The target is the glycine cleavage T C-terminal barrel domain-containing protein.

Target sequence: MTCLTLDDPDAIALDRTPILDGETTVGYVTSAEYGYSVGRCIAYGYLPTEYTDPGTSLEIQYENERYAATVRETPLFDPDGDRL

Starting minibinder sequence: GFSRKEQIALAKLLLAPFIRAGLFSPKQARKIIREFRKEIRNKPRLPKSQFKKIFLAVIKRAIPGINEKRLERLFEAEFGEAYRRALRSRRRQ

Folding the sequences together gives this model.
Amino acid sequence: MTCLTLDDPDAIALDRTPILDGETTVGYVTSAEYGYSVGRCIAYGYLPTEYTDPGTSLEIQYENERYAATVRETPLFDPDGDRL
Amino acid sequence: GFSRKEQIALAKLLLAPFIRAGLFSPKQARKIIREFRKEIRNKPRLPKSQFKKIFLAVIKRAIPGINEKRLERLFEAEFGEAYRRALRSRRRQ
């Protein structure tokens, strides 16, 4: 599972949305939450391994709008609570 | 009461189901968040009742003619889960 942050700090992350590289769907968002440390909504989803390098620029689509997102080091959230 | 960071987190978590319910678009939601951030700039901590009042006022101002009864119902229906998620996210960060 891969973590993405939305580039616009005021953008809202939505679950069940496709992740795009250009015009190609490369993955999907499965859940979303708020990242206090990064000050942005966070999207979690599945991506092929060639798209998972931190810093990779992708887009998340909702209806006819696209929202810039950046792949982050995984996991951004550590269940043990000491990473972020 | 809710700190400014908690108020922003809660607002963003509430706006997601509002968008899904068709109250407004993601673009409108970004406008709402920007206006809400300005509104709470000098309010470092708010109780739920004041948070609700300010948040809904910002939405009504940003979207004239919004169905106010539906907005109120959705707020009450979604607030509890959004609040729990905001608290969980804070603890993990």
């Amino acid at each position: 599972m891969t973590c993405l942050t939305l580039d616009d700090p005021d953008a809202i992350a939505l679950d069940r949305t496709p992740i795009l590289d250009g015009e190609t769907t490369v993955g999907y968002v499965t859940s979303a939450e708020y990242g206090y440390s990064v000050g942005r909504c966070i999207a979690y989803g599945y991506l092929p391994t060639e798209y998972t390098d931190p810093g990779t620029s992708l887009e998340i689509q909702y209806e006819n709008e696209r929202y810039a997102a950046t792949v982050r080091e995984t996991p951004l959230f550590d269940p043990d609570g000491d990473r972020l | 009461g809710f700190s400014r960071k908690e108020q922003i987190a809660l607002a963003k978590l509430l706006l997601a189901p509002f968008i899904r319910a068709g109250l407004f678009s993601p673009k409108q939601a970004r406008k709402i968040i920007r206006e809400f951030r300005k509104e709470i700039r000098n309010k470092p901590r708010l109780p739920k009742s004041q948070f609700k009042k300010i948040f809904l006022a910002v939405i009504k101002r940003a979207i004239p003619g919004i169905n106010e009864k539906r907005l109120e119902r959705l707020f009450e229906a979604e607030f509890g889960e959004a609040y729990r998620r905001a608290l969980r996210s804070r603890r993990r960060q």

All structures and mutation effects described here are computed predictions rather than measurements.

In the first trial, the binder mutation K12F yields a large predicted gain in affinity. The lysine, in helix 1, lies against target I12, Y34 and C41 and hydrogen-bonds to the target's P9 backbone. Phenylalanine gives up that bond but keeps the packing and adds target D10, while binder R37 now bonds to the P9 backbone. This largely nonpolar site probably suits an aromatic ring better than a charge. The variant becomes the parent sequence, the basis for further mutation and comparison.

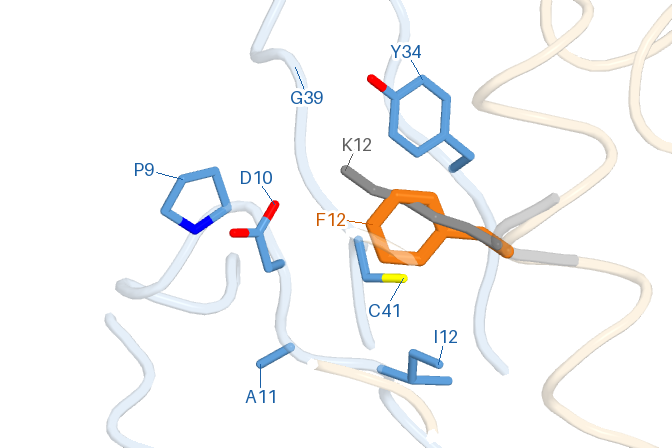
K12F is shown with the old side chain in gray, the new one in orange, and target residues including P9, D10, I12, Y34 and C41 in blue. In every panel, a dashed line is a polar contact in that particular model; the text goes by what most predictions agree on, which may be fewer bonds.

The A9Y variant, also altered in helix 1, is predicted to be a weaker binder than the parent sequence. Tyrosine meets target Y34 and Y36 just as alanine does. Binder K27 gains a salt bridge to target E65, but binder I8, I19 and R20 lose contacts with target Y34, Y62 and D15, respectively. The bulky ring may unseat the helix, and alanine is retained.

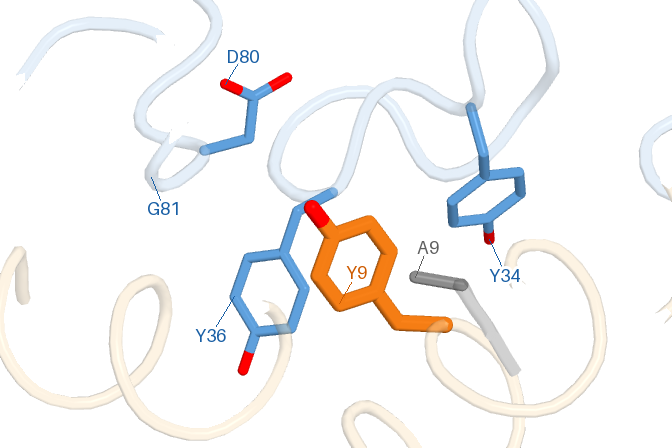
A9Y is shown beside target Y34 and Y36.

The predicted affinity conferred by A9E trails that of the parent sequence. Glutamate touches the same two target tyrosines, while binder L15, R30 and R85 lose contacts with target I12, A11 and A32. Both substitutions suggest that this position has little room beyond a methyl group.

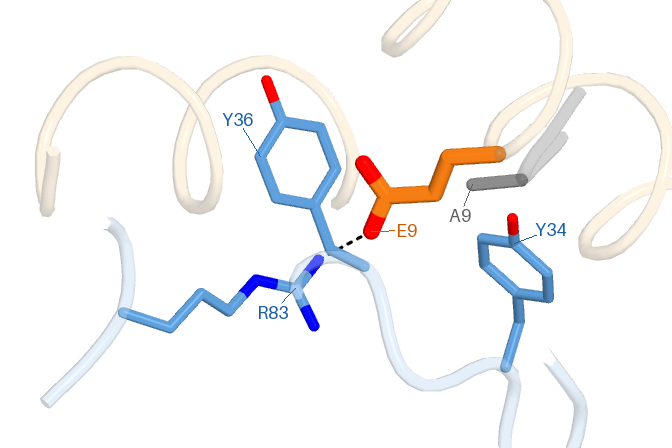
A9E is shown with target Y34, Y36 and R83.

Our model suggests that R30V, in helix 2, hinders recognition of the target. Arginine extends across target D10, A11 and Y67, whereas valine reaches only D10. The shorter side chain covers less surface and removes a positive charge from an acidic region, either of which could account for the result.

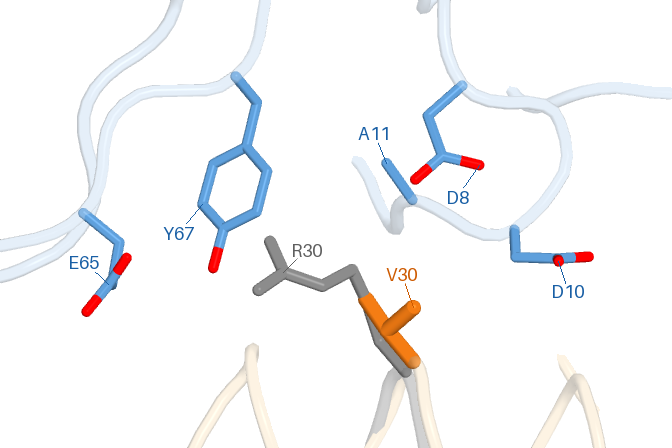
R30V is shown with target D8, D10, A11 and Y67.

Judged against the parent sequence, the R85D variant's predicted hold on the target is far looser. This helix 4 arginine donates a hydrogen bond to the backbone of target A32. Aspartate makes no stable contact, and binder S89 loses its bond to target E33. A short, acidic side chain cannot replace the donor and may be repelled by E33.

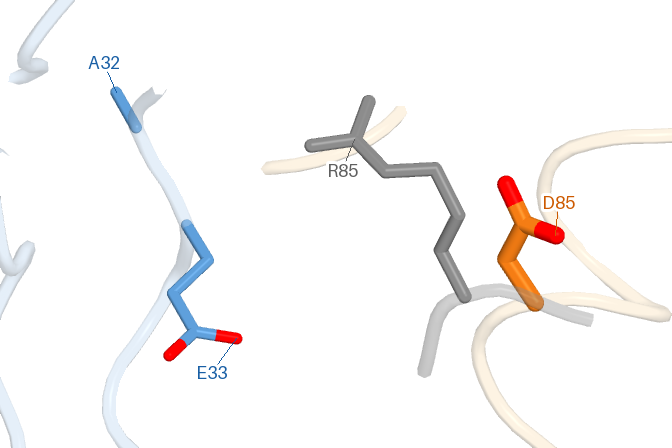
R85D is shown near target A32 and E33.

Variant R90E, further along helix 4, gives about the same predicted affinity as the parent sequence. Both side chains rest against target Y36, so the contact probably depends on their aliphatic portions rather than their charge. The mutation is not carried forward.

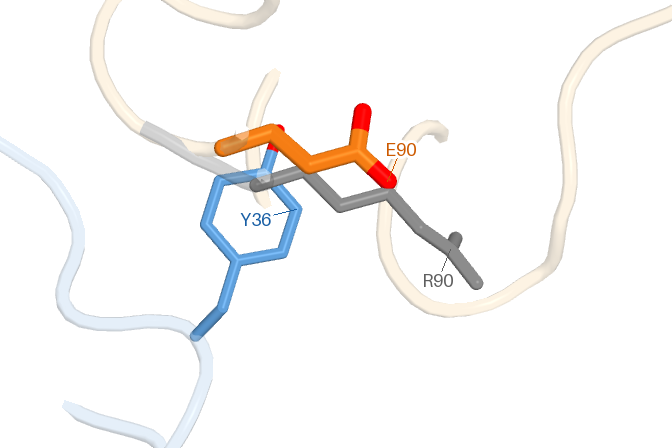
R90E is shown beside target Y36.

Built from the same parent sequence, the A86R variant is modelled as the weaker binder. The backbone of this helix 4 alanine hydrogen-bonds to target Y36. Arginine also bonds to Y36 and lies against it, but the binder shifts, and its L15, R20 and P26 lose contacts with target I12, D15 and Y67. Accommodating the long side chain apparently costs contacts elsewhere.

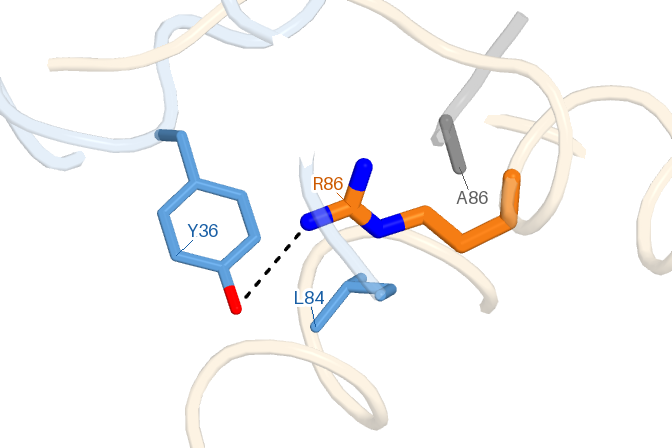
A86R is shown with target Y36 and L84.

The computed affinity of I33N, in helix 2, falls below that of the parent sequence. Isoleucine packs against target D10. Asparagine keeps that contact and adds a hydrogen bond to the D10 backbone, but binder R34 loses its salt bridge to target D8. The new bond may not repay the cost of burying a polar amide.

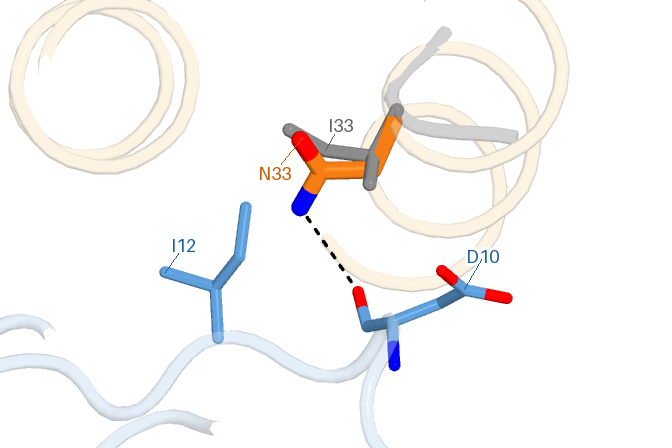
I33N is shown with target D10 and I12.

The model suggests that I33V leaves recognition of the target essentially unchanged. Valine preserves the contact with target D10, implying that nonpolar character matters more here than the extra carbon. The parent sequence keeps isoleucine.

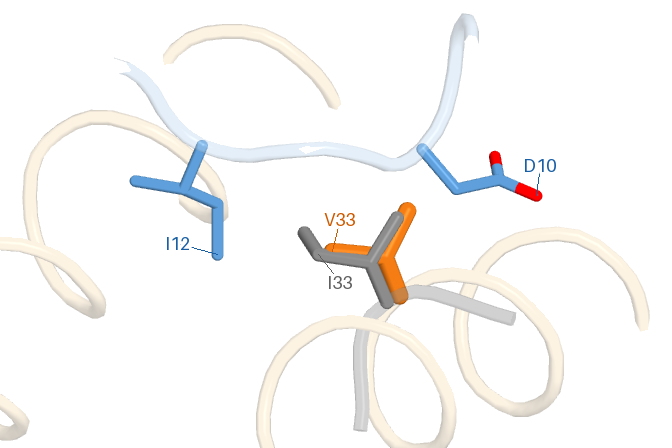
I33V is shown with target D10 and I12.

Relative to the parent sequence, the R37A variant's modelled grip on the target is much looser. This helix 2 arginine forms a salt bridge with target D10 and a hydrogen bond to the target's P9 backbone. Alanine can supply neither, and the variant cannot be placed reliably on the target, suggesting that R37 anchors the binder to this loop.

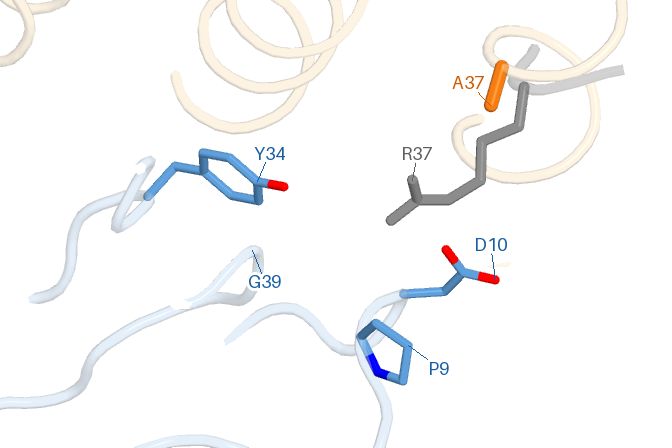
R37A is shown with target P9, D10, Y34 and G39.

Variant P26A, also in helix 2, is near parity with the parent sequence in predicted affinity. Alanine sits against target Y62 and Y67 as proline does, so the proline ring appears dispensable. With no gain, the mutation is set aside.

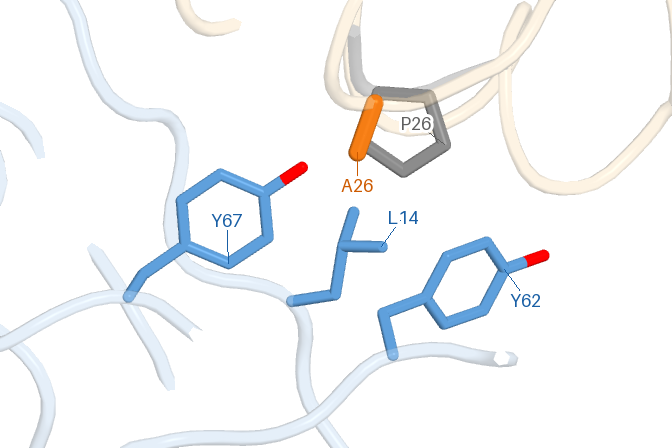
P26A is shown with target L14, Y62 and Y67.

The A86V variant is expected to bind far more weakly than the parent sequence. Valine only grazes target Y36, and the backbone hydrogen bond disappears. Binder R85, S89 and R90 also lose contacts with target A32, E33 and Y36. Valine fares worse than the larger arginine, perhaps because branching next to the backbone prevents helix 4 from approaching closely.

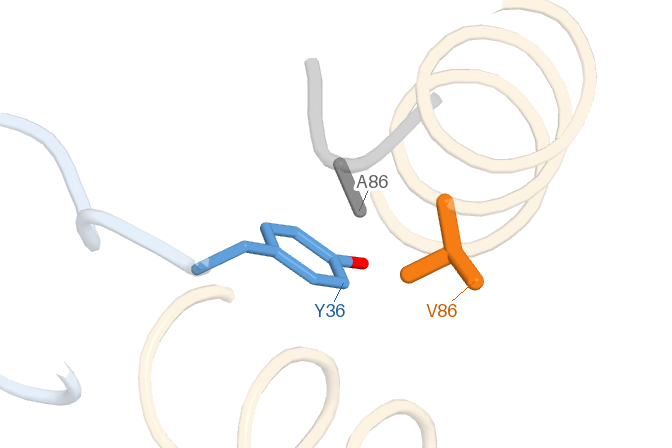
A86V is shown beside target Y36.

The affinity predicted for P26L is lower than that of the parent sequence. Leucine keeps the contacts with target Y62 and Y67 and also reaches target I12. Binder R20 and K27 gain contacts too, while binder S89 loses its bond to target E33. These changes do not clearly explain the decline, although the tolerance of alanine points to a preference for small residues.

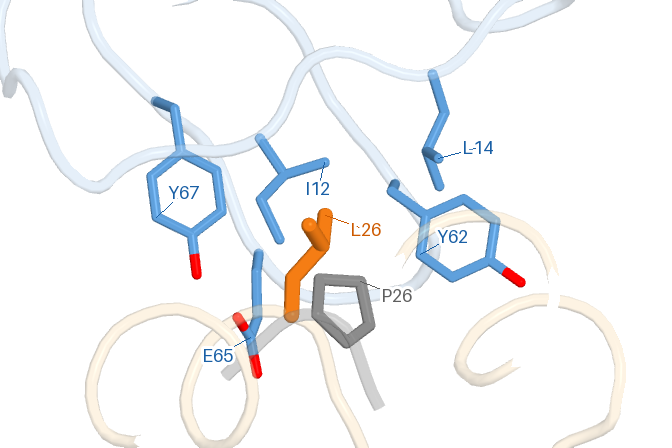
P26L is shown with target I12, Y62, E65 and Y67.

Our model indicates that F12W severely hinders recognition of the target. Phenylalanine fits among target D10, I12, Y34 and C41, whereas tryptophan leaves the complex without a dependable predicted arrangement. The double ring is probably too large for the site, and phenylalanine is retained.

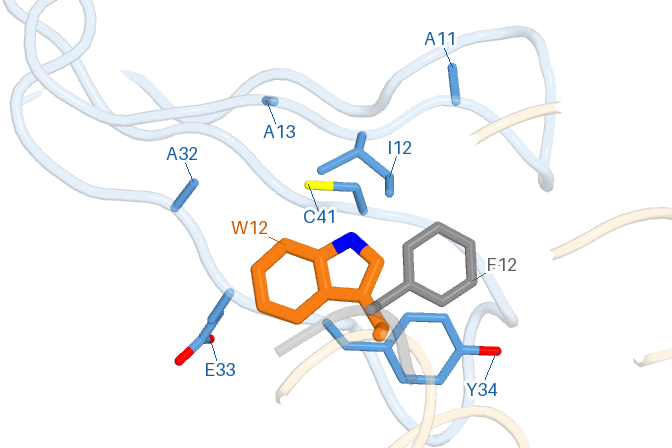
F12W is shown with target I12, A32, Y34 and C41.

Compared with the parent sequence, the R34S variant's predicted hold is neither appreciably firmer nor looser. This helix 2 arginine forms salt bridges with target D8 and D10, while serine makes only marginal contact with D10. The bridges seem to contribute little, possibly because binder R30 and R37 already offer positive charge nearby. The parent sequence is unchanged.

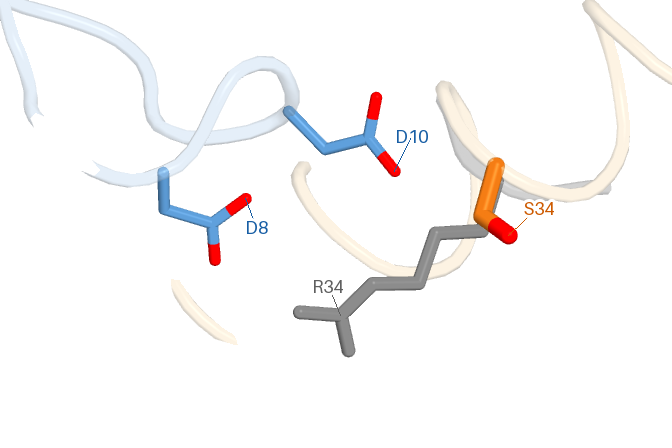
R34S is shown with target D8 and D10.

Variant A16Q brings a predicted gain in affinity. Alanine, in helix 1, scarcely reaches target I12 and L14, whereas glutamine hydrogen-bonds to the backbones of target A13 and A32. Binder R20 also gains contact with target L14, and the backbone of binder K27 bonds to target E65. The longer amide side chain likely spans a gap and satisfies polar backbone groups. K12F/A16Q becomes the parent sequence.

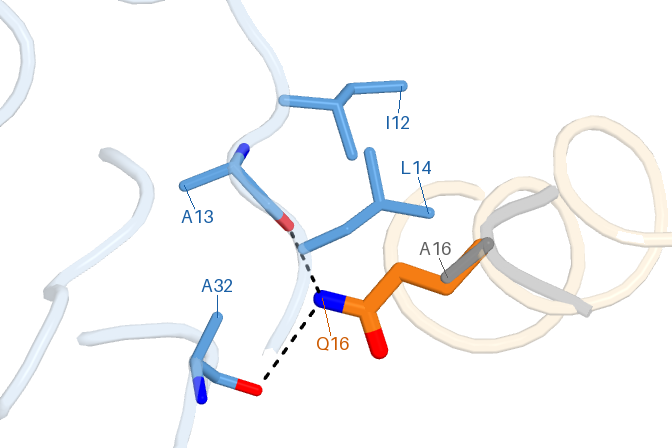
A16Q is shown with target I12, A13, L14 and A32.

Rebuilt on this parent sequence, the A9Y variant is predicted to be by far the weaker binder. Tyrosine again contacts target Y34 and Y36, and binder I8 and R20 again lose their contacts with target Y34 and D15. Binder Q16 also loses its bond to target A32, which may explain the larger penalty in this background.

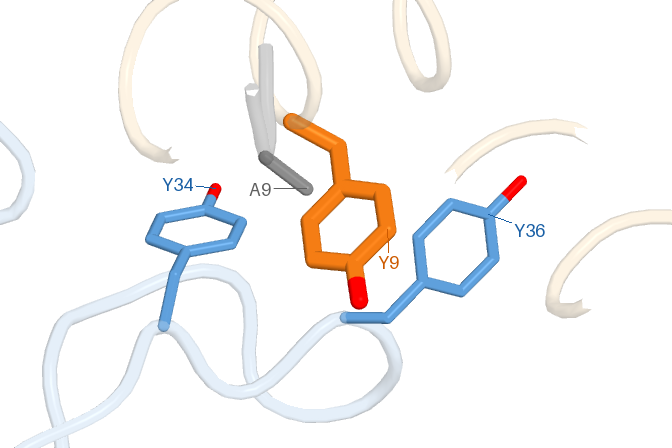
A9Y is shown against target Y34 and Y36.

The predicted affinity conferred by I33N trails that of the new parent sequence. Asparagine trades isoleucine's packing against target D10 and I12 for a hydrogen bond to the D10 backbone. Binder F12 moves its contact from target D10 to A32 and E33, and binder K27 and S89 lose hydrogen bonds. A nonpolar side chain again appears to seat the binder better.

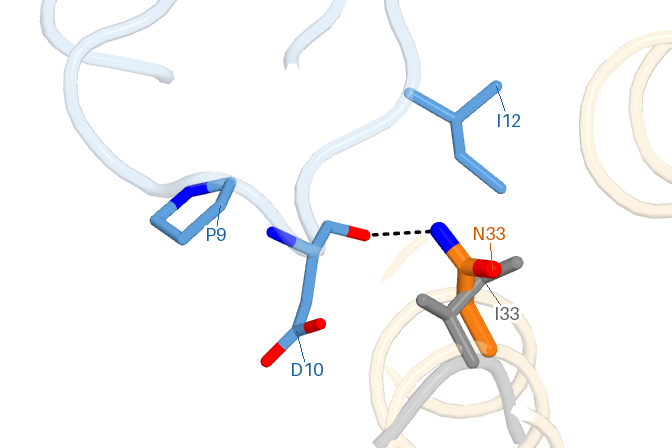
I33N is shown with target P9, D10 and I12.

The best design overall is K12F/A16Q, with a confidently modelled interface and far higher predicted affinity than the starting minibinder.

Final sequence: GFSRKEQIALAFLLLQPFIRAGLFSPKQARKIIREFRKEIRNKPRLPKSQFKKIFLAVIKRAIPGINEKRLERLFEAEFGEAYRRALRSRRRQ

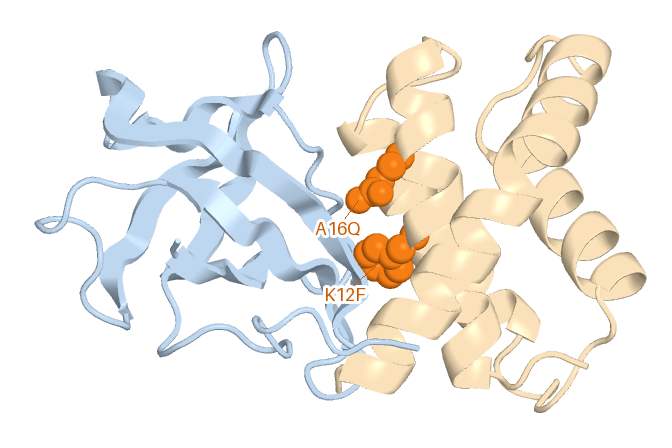
The final complex is shown with the target in pale blue, the binder in pale orange, and the side chains that differ from the start as orange spheres.

For this target, the predictions favor phenylalanine at binder position 12, against target I12, Y34 and C41, and glutamine at position 16, bonded to the target backbone at A13 and A32. They favor long, basic side chains at binder positions 30 and 37, facing the acidic loop around target D10, and at position 85, beside target A32 and E33. Binder position 33 does best with isoleucine or valine, position 26 with proline or alanine, and positions 9 and 86, next to target Y36, with alanine. Binder positions 34 and 90 tolerate loss of their positive charge. The predictions disfavor tryptophan at binder position 12, larger residues at 9, 26 or 86, a polar amide at 33, and short replacements for R30, R37 or R85, even where the substitute makes a new contact of its own.